Researcher: What surface does this nanobody cover on its target, a DUF4142 domain-containing protein from Sphingobacteriaceae?

The target sequence is: MKKLIILITLISVAVLNNARAQSANTDTATLHFITHASISNLHEIASGKLASQKAARADVKAYGQRMVTDHTKAQTQLMQLAKAKGYQVPSQATTPPVNDPMLSKASGKDFDRMYVHMMAPSHRQAVILFQDYAIKGKDSAVKAFVQQTLPILKQHLAAIMALDAQIKDVAK

The starting nanobody is: QLQLVESGGGLVQAGGSLRLSCTASGSITWMGWFRQGPGKEREFVAAIDWDDGETYYVDSVKGRFTISRDNAKNTLYLQMNSLKSEDTAVYYCAAKSYPDYYPTYWGKGTRVTVSS

Backbone model:
């Protein structure tokens, strides 16, 4: 009776420990976050390169250069984390995208307005994605990445909103 | 996946008018129109920021084309006035969506033929 109870207890502990060790490999909510954060980084890098080349305003160029720098760093950190934790990120989410067809065809002041208007909602969406993971996410390493990166995304959003206001003031 | 359904193409005489529509199946952040004329690359025509309604046009259509939206119907419009034979093309609806914000989604296109 006591030996059988001890054996059942040991089996139960081993099963629970194995389930906990394996739960990170089946965490679809964390994979969803990593996938969308990766897509966001790659598009911000591509659009930032366009802005660094095509923007008419110096401050829009500088913002684009900052997007390339900051999102490249974030992307490197995110992909290293995904690899270390065994997340299978889809290849389309880790492949450099083609340039946005609307931005690619715009020039001059129209490029500046369009870029700024695209970057504001894209950064609002990125902040929402990161905030949601900070609250609901279960992978502690990914939450640490979110906590480190979210303030930078908020700075990006504040900077693009300030540019939007300046561009509107010059137009009238 | 975001679906886009264009309508309103057809045959019209030069100087005439035509209105294109495109209905989207989901959340929109941007929509626009591109066109591909015979033997040409696909070119940008017009776009609208879905949130604040800011519009953008290629120079060749400014003053003749008007892009607009109906948020309640999730529908994009292109009013084409003073049509010219060089406006003959397949017109494609394009959109950006939430949460898959960055990919551009394309409709199948609607043909516009401007006869002289």
């Amino acid at each position: 009776m006591k030996k059988l109870i001890i054996l059942i207890t040991l089996i139960s502990v081993a099963v629970l420990n194995n389930a906990r060790a394996q739960s990170a490999n089946t965490d679809t909510a964390t994979l969803h976050f990593i996938t969308h954060a990766s897509i966001s980084n790659l598009h911000e890098i591509a659009s930032g390169k366009l802005a660094s080349q095509k923007a008419a305003r110096a401050d829009v160029k500088a913002y684009g250069q900052r997007m390339v720098t900051d999102h490249t760093k974030a992307q490197t950190q995110l992909m290293q984390l995904a690899k270390a934790k065994g997340y299978q990120v889809p290849s389309q989410a880790t492949t450099p995208p083609v340039n946005d067809p609307m931005l690619s065809k715009a020039s001059g002041k129209d490029f500046d307005r369009m870029y700024v208007h695209m970057m504001a909602p894209s950064h609002r969406q990125a902040v929402i994605l990161f905030q949601d993971y900070a609250i609901k996410g279960k992978d502690s390493a990914v939450k640490a990445f979110v906590q480190q990166t979210l303030p930078i995304l908020k700075q990006h959003l504040a900077a693009i909103m300030a540019l939007d206001a300046q561009i509107k003031d010059v137009a009238k | 996946q975001l679906q886009l359904v264009e309508s309103g193409g057809g045959l019209v005489q030069a100087g005439g008018s035509l209105r294109l529509s495109c209905t989207a199946s989901g959340s929109i952040t941007w929509m626009g129109w591109f066109r591909q004329g015979p033997g040409k690359e696909r070119e940008f025509v017009a776009a609208i920021d879905w949130d604040d309604g800011e519009t953008y046009y290629v120079d060749s259509v400014k003053g003749r084309f008007t892009i607009s939206r109906d948020n309640a119907k999730n529908t994009l419009y292109l009013q084409m006035n003073s049509l010219k034979s060089e406006d003959t093309a397949v017109y494609y609806c394009a959109a950006k969506s939430y949460p898959d914000y960055y990919p551009t989604y394309w409709g199948k296109g609607t043909r516009v033929t401007v006869s002289s």

Modeller: It covers a mostly helical surface where methionines, prolines and histidines lie among charged side chains. All structures and binding outcomes here are predicted, not measured. Numbering runs sequentially along each chain, without an antibody scheme. Mutations are always in the binder, and each mutant is compared with the parent sequence, the best design so far.

Researcher: Binder P99 only grazes target H36. Is complex formation favoured or disfavoured by P99S?

Modeller: Strongly disfavoured in the prediction, with no reliable pose. So slight a contact doesn't explain this, though proline may help shape the CDR3 loop in this sequence.

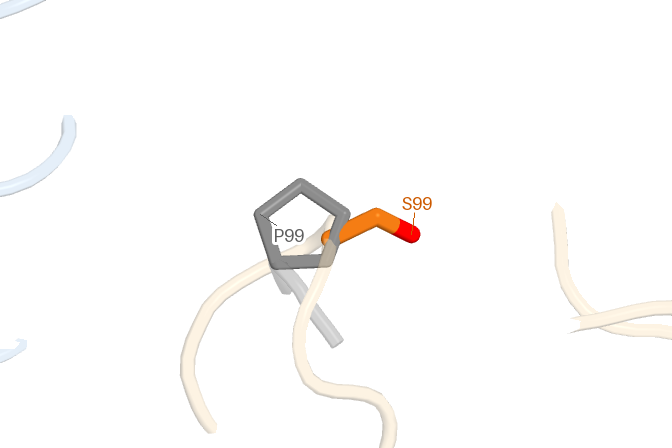
P99S, with the old side chain gray and the new one orange; target residues, otherwise blue, are too distant to be drawn. In every panel, a dashed line is a polar contact in that particular model; the description keeps to bonds found in a majority of the models.

Researcher: Binder W30 rests on target M114, H117 and M118, and G32 skims target M102. Binder Y102 lies against target I39, S40, H43 and S122, hydrogen-bonding to S40 and E44. Do W30V, G32M and Y102Q weaken binding?

Modeller: Yes, predicted binding is much weaker, and no dependable pose emerges. Losing two aromatics may cost packing, but the three effects can't be separated.

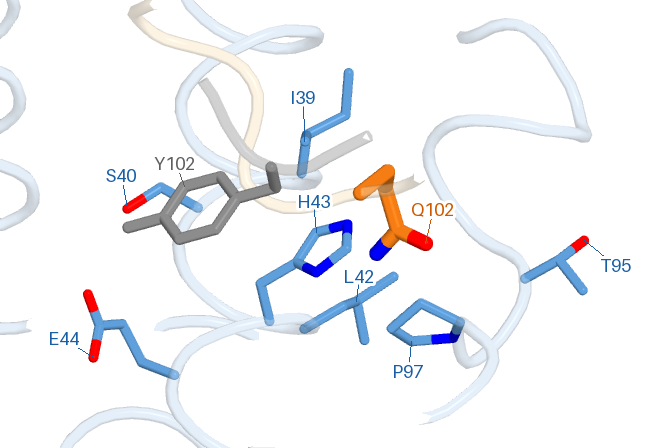
Y102Q laid onto the parent's pose, near target I39, S40, H43 and E44.

Researcher: Binder Y56 meets target R113 and M114 and hydrogen-bonds to H117. Binder K96 pairs with target D100, while the binder's own D100 brushes target H36. How does Y56W with K96Q and D100Y stack up against the parent sequence?

Modeller: Far behind on predicted binding, with its placement uncertain. Glutamine cannot keep the salt bridge, although either added bulky ring could also be responsible.

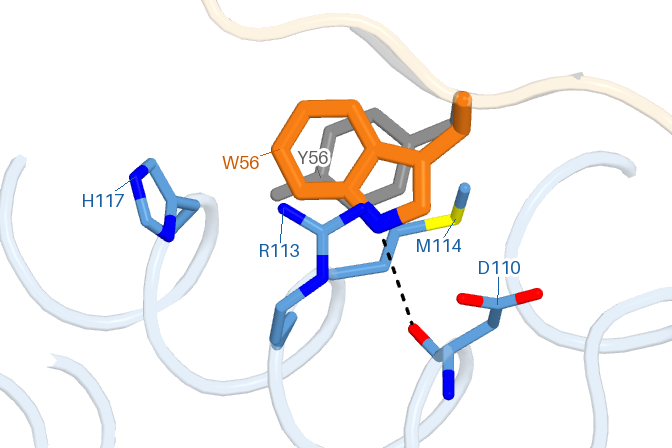
Y56W with target D110, R113, M114 and H117.

Researcher: Does W30F alone, changing the ring on target M114, H117 and M118, favour the complex?

Modeller: It does in the prediction, and becomes the parent sequence. F30 keeps target H117 and M118, binder D49 gains a hydrogen bond to H117, and binder Y56 reaches target D110. The smaller ring may let its neighbours settle closer.

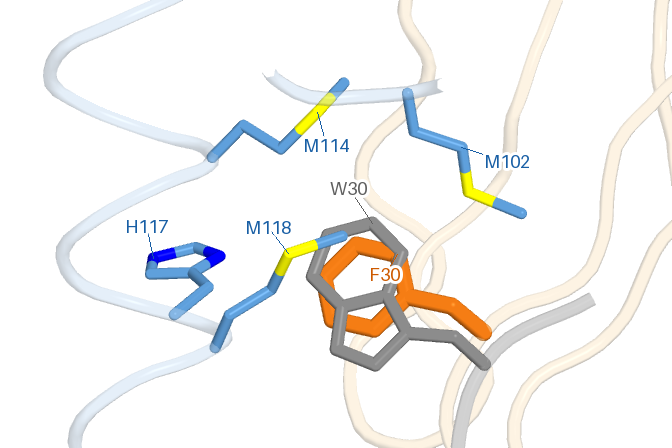
W30F with target M102, M114, H117 and M118.

Researcher: Binder Y101 now sits against target P121 and S122. Does Y101P make a weaker binder?

Modeller: No, a stronger one is predicted, and the mutation is carried forward. The proline touches only target S122, so the benefit may come from restricting the loop's backbone.

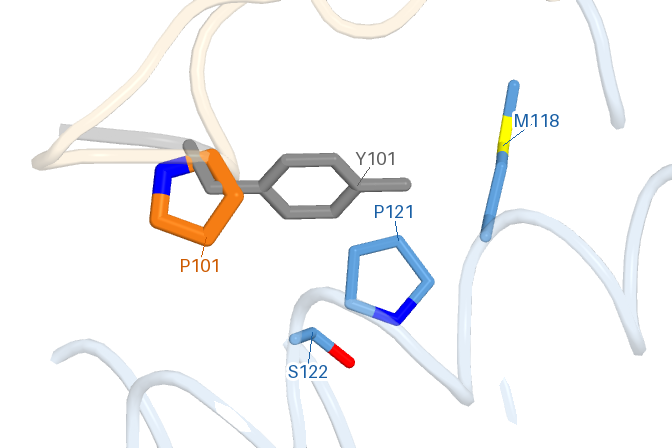
Y101P with target M118, P121 and S122.

Researcher: Binder M31 scarcely reaches target M102. Where does M31F stand against the parent sequence?

Modeller: Far behind in computed binding. F31 finds no stable contact, and binder F34, F44 and Y56 lose their packing on target P101, K105 and D110, respectively. The rigid ring may disturb the nanobody's own packing and shift its binding face.

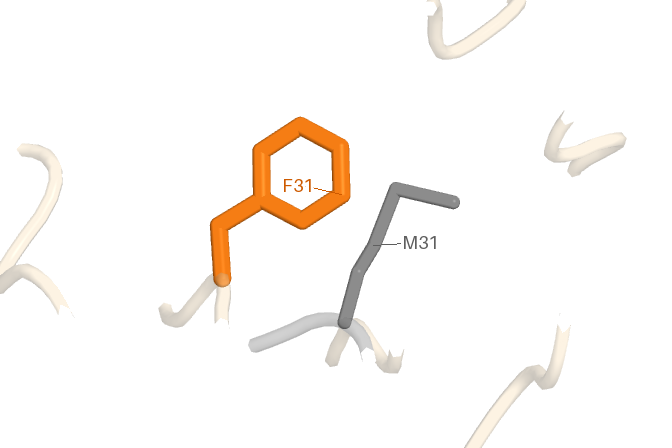
M31F, with no target residue near enough to be drawn.

Researcher: Binder A94 also lies at the fringe of target M102. Is association favoured by A94Y?

Modeller: It is predicted to be heavily disfavoured, and the mutant has no trustworthy pose. There is probably too little room for tyrosine.

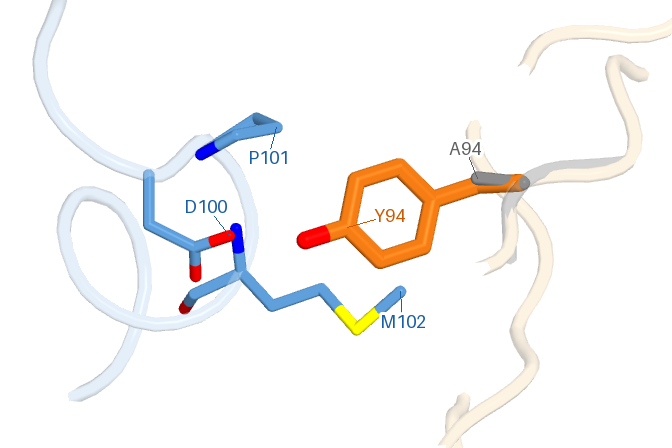
A94Y laid onto the parent's pose, near target D100, P101 and M102.

Researcher: Binder Y56 spans target D110, R113 and M114. Does Y56V weaken binding?

Modeller: Yes, modelled binding is weaker. Valine keeps target D110 and M114 but loses R113, even as binder F44 picks up M114. A short branched side chain seems unable to match tyrosine's reach.

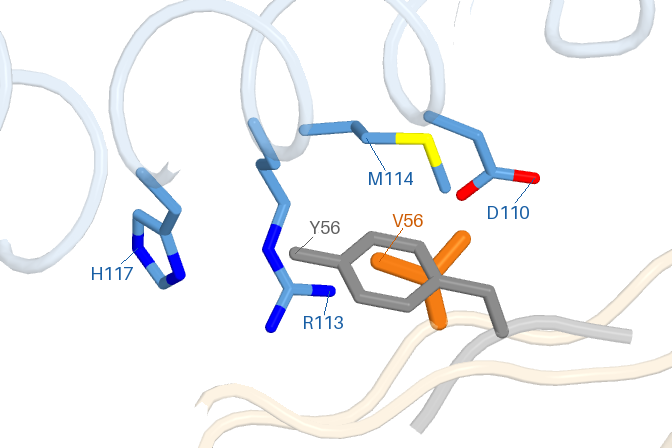
Y56V with target D110, R113, M114 and H117.

Researcher: Binder E54 pairs with target R113 and touches H117; binder K96 pairs with target D100 and touches M118. Binder Y102 engages target S40, H43, E44 and S122. How do E54D, K96L and Y102W together compare?

Modeller: They fall far behind the parent sequence in the prediction, without a credible pose. Removing the lysine's charge is again a suspect, but it is never changed alone.

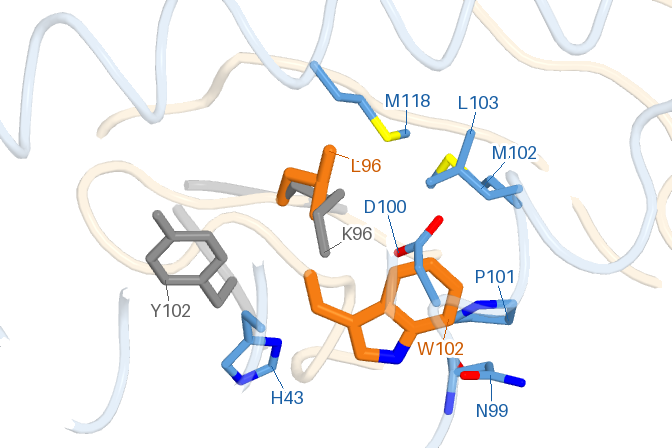
Y102W and K96L laid onto the parent's pose, near target H43, D100, M102 and M118.

Researcher: Binder F30 lies on target H117 and M118. Is the complex favoured or disfavoured by F30Y?

Modeller: Strongly disfavoured, as computed. Y30 holds target H117 but loses M118. The added hydroxyl probably suits this methionine-rich patch poorly, since burying a polar group without a partner is costly.

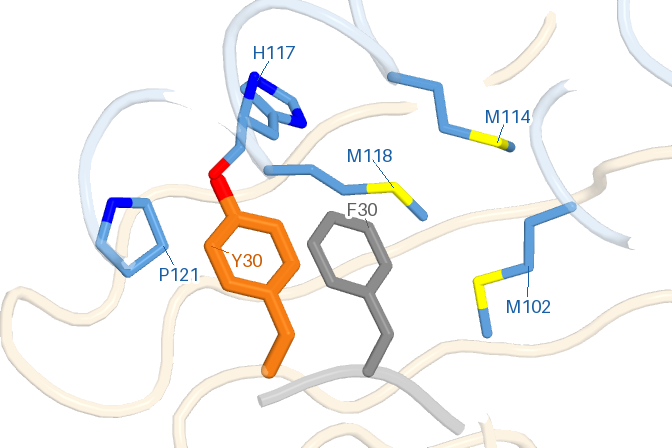
F30Y with target M102, M114, H117, M118 and P121.

Researcher: Besides F30 on that patch, binder P101 touches target S122, and binder T104 hydrogen-bonds to target D100 and rests on target P101. Do F30W, P101Y and T104V give a weaker binder?

Modeller: Yes, a much weaker one is expected. W30 adds target M114, and Y101 adds target P121 and Q125, but V104 loses the hydrogen bond. Among other shifts, binder D52 loses a salt bridge to target K168. Undoing two helpful mutations probably contributes, so valine's share is unclear.

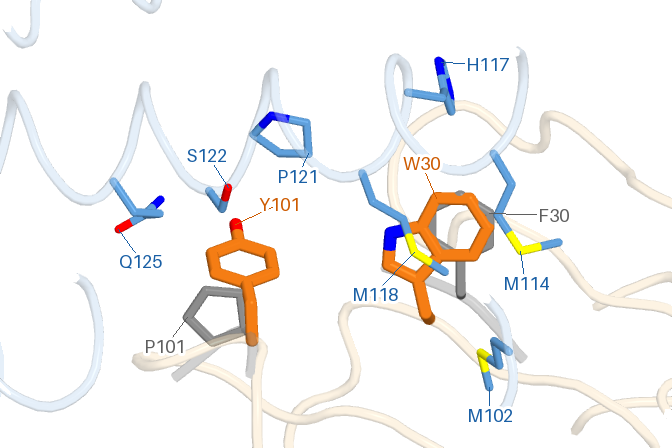
F30W and P101Y with target M114, H117, M118, P121, S122 and Q125.

Researcher: Take binder E54 on target R113 and H117, binder P101 on target S122, and binder Y102 with its hydrogen bonds to target S40 and E44. How does E54D with P101A and Y102H stack up?

Modeller: Behind the parent sequence on predicted binding. D54 keeps the salt bridge to target R113, A101 has no lasting contact, and H102 meets target S40, H43 and E44 without those hydrogen bonds. Losing proline's stiffness may matter, but no single cause is isolated.

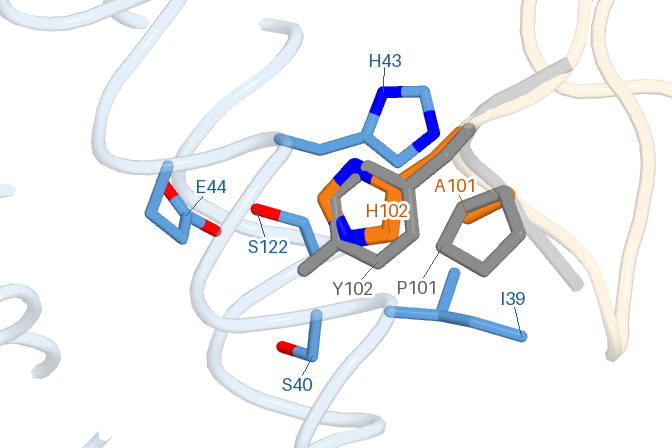
Y102H and P101A with target I39, S40, H43, E44 and S122.

Researcher: In the current parent sequence, binder P99 just brushes target Q125. Is complex formation favoured by P99S here?

Modeller: Favoured, by prediction, and the mutation is kept. Serine still only brushes Q125. Binder T29 gains target P121 and binder K96 gains target M102, while binder D52, E54 and Y98 lose contacts with target K168, H117 and Q125, respectively. That exchange doesn't clearly explain the gain. The same mutation scores far worse before W30F and Y101P, so perhaps the proline at binder position 101 now supplies the loop's restraint.

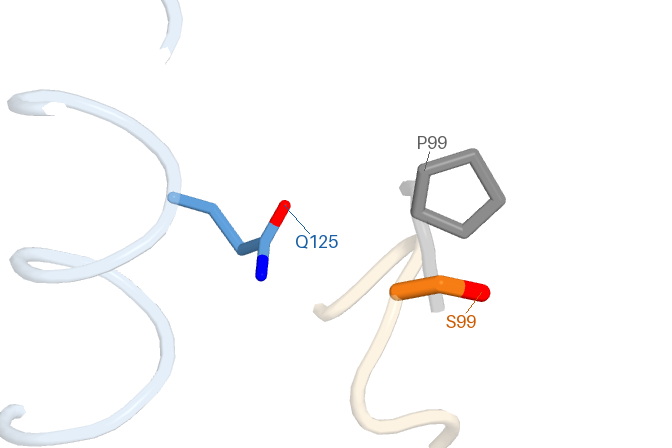
P99S with target Q125.

Researcher: Binder E54 now forms salt bridges with target R113 and K172, and Y98 rests on target P121. Binder Y102 still engages target S40, H43, E44 and S122. Do E54A, Y98R and Y102G weaken binding?

Modeller: No, predicted binding is stronger, and all three enter the parent sequence. A54 and R98 only skim target R113 and Q125, respectively. G102 makes a backbone hydrogen bond to target H43, and binder P103 now lies against that histidine. Glycine may let the loop approach closely, though the credit belongs to the set.

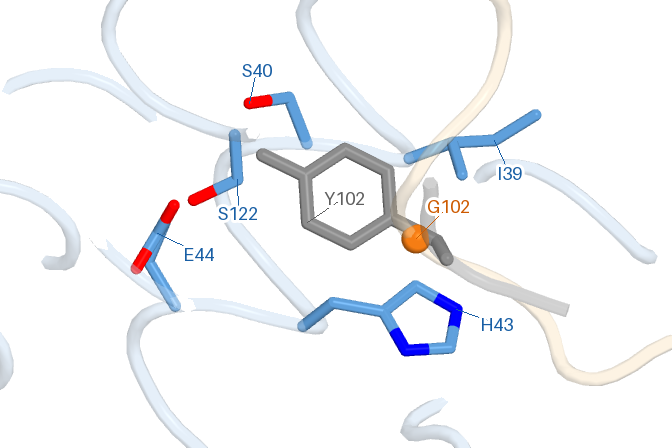
Y102G with target I39, S40, H43, E44 and S122.

Researcher: Binder D52 now makes the salt bridge to target R113. How does D52F fare against the parent sequence?

Modeller: It trails in modelled binding. F52 and binder D49 both pack against target H117, but the salt bridge is gone. The extra packing apparently doesn't repay leaving the arginine without that acidic partner.

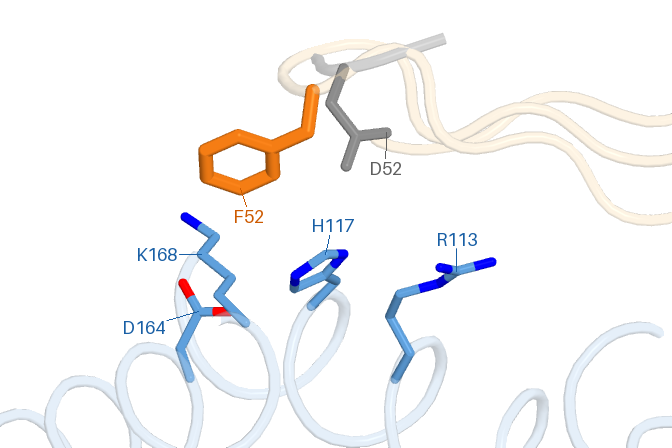
D52F with target R113, H117, D164 and K168.

Researcher: Binder G102 holds target H43 through its backbone. Does G102K favour or disfavour the complex?

Modeller: The prediction disfavours it. Lysine lies along target I39, S40 and H43, but the backbone hydrogen bond and binder P103's contact with H43 disappear. The side chain may hold the loop away from the helix.

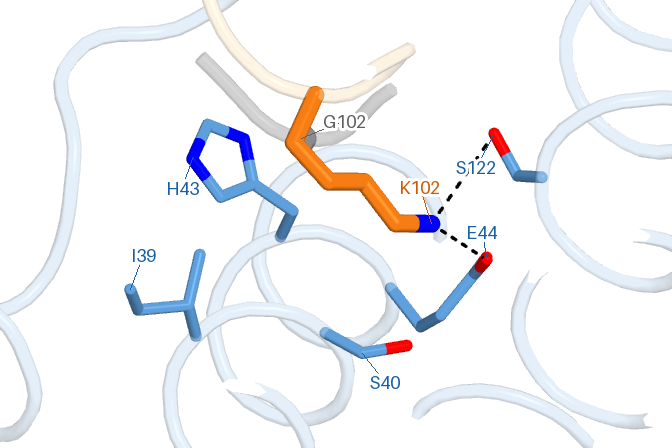
G102K with target I39, S40, H43, E44 and S122.

Researcher: Which design comes out best overall?

Modeller: The one carrying W30F, E54A, Y98R, P99S, Y101P and Y102G. Its predicted binding is far better than the start's, and its interface is modelled with confidence.

Its sequence is: QLQLVESGGGLVQAGGSLRLSCTASGSITFMGWFRQGPGKEREFVAAIDWDDGATYYVDSVKGRFTISRDNAKNTLYLQMNSLKSEDTAVYYCAAKSRSDPGPTYWGKGTRVTVSS

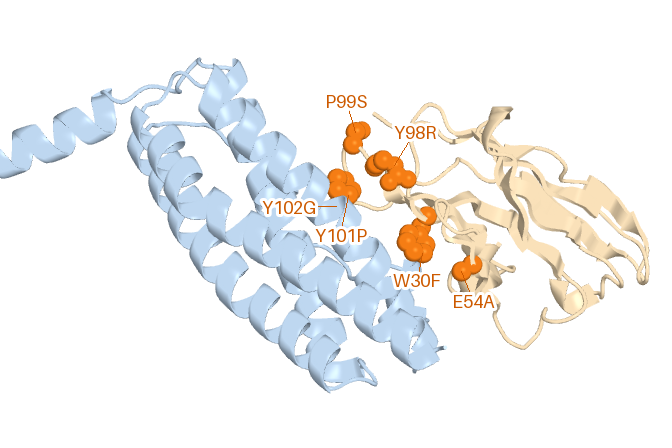
The final complex, with the target pale blue, the binder pale orange and side chains that differ from the start as orange spheres.

Researcher: What does this target want from a binder?

Modeller: The predictions favour nonpolar cover for its methionines. Phenylalanine at binder position 30 lies on target M102, M114, H117 and M118, and is preferred to tryptophan or tyrosine. Binder Y56 spans target D110, R113 and M114, while binder F34 and W106 cover target P101.

Around that packing, the favoured design has polar partners: binder D52 for target R113, binder D49 for target H117, and binder K96 and T104 for target D100. In CDR3, backbone shape seems to matter more than bulk, with proline at 101, serine at 99 in that setting, and glycine at 102 beside target H43.

The predictions argue against aromatics at binder positions 31 and 94, a hydroxyl on the ring at 30, valine at 56, trading the acid at 52 for phenylalanine, and lysine at 102.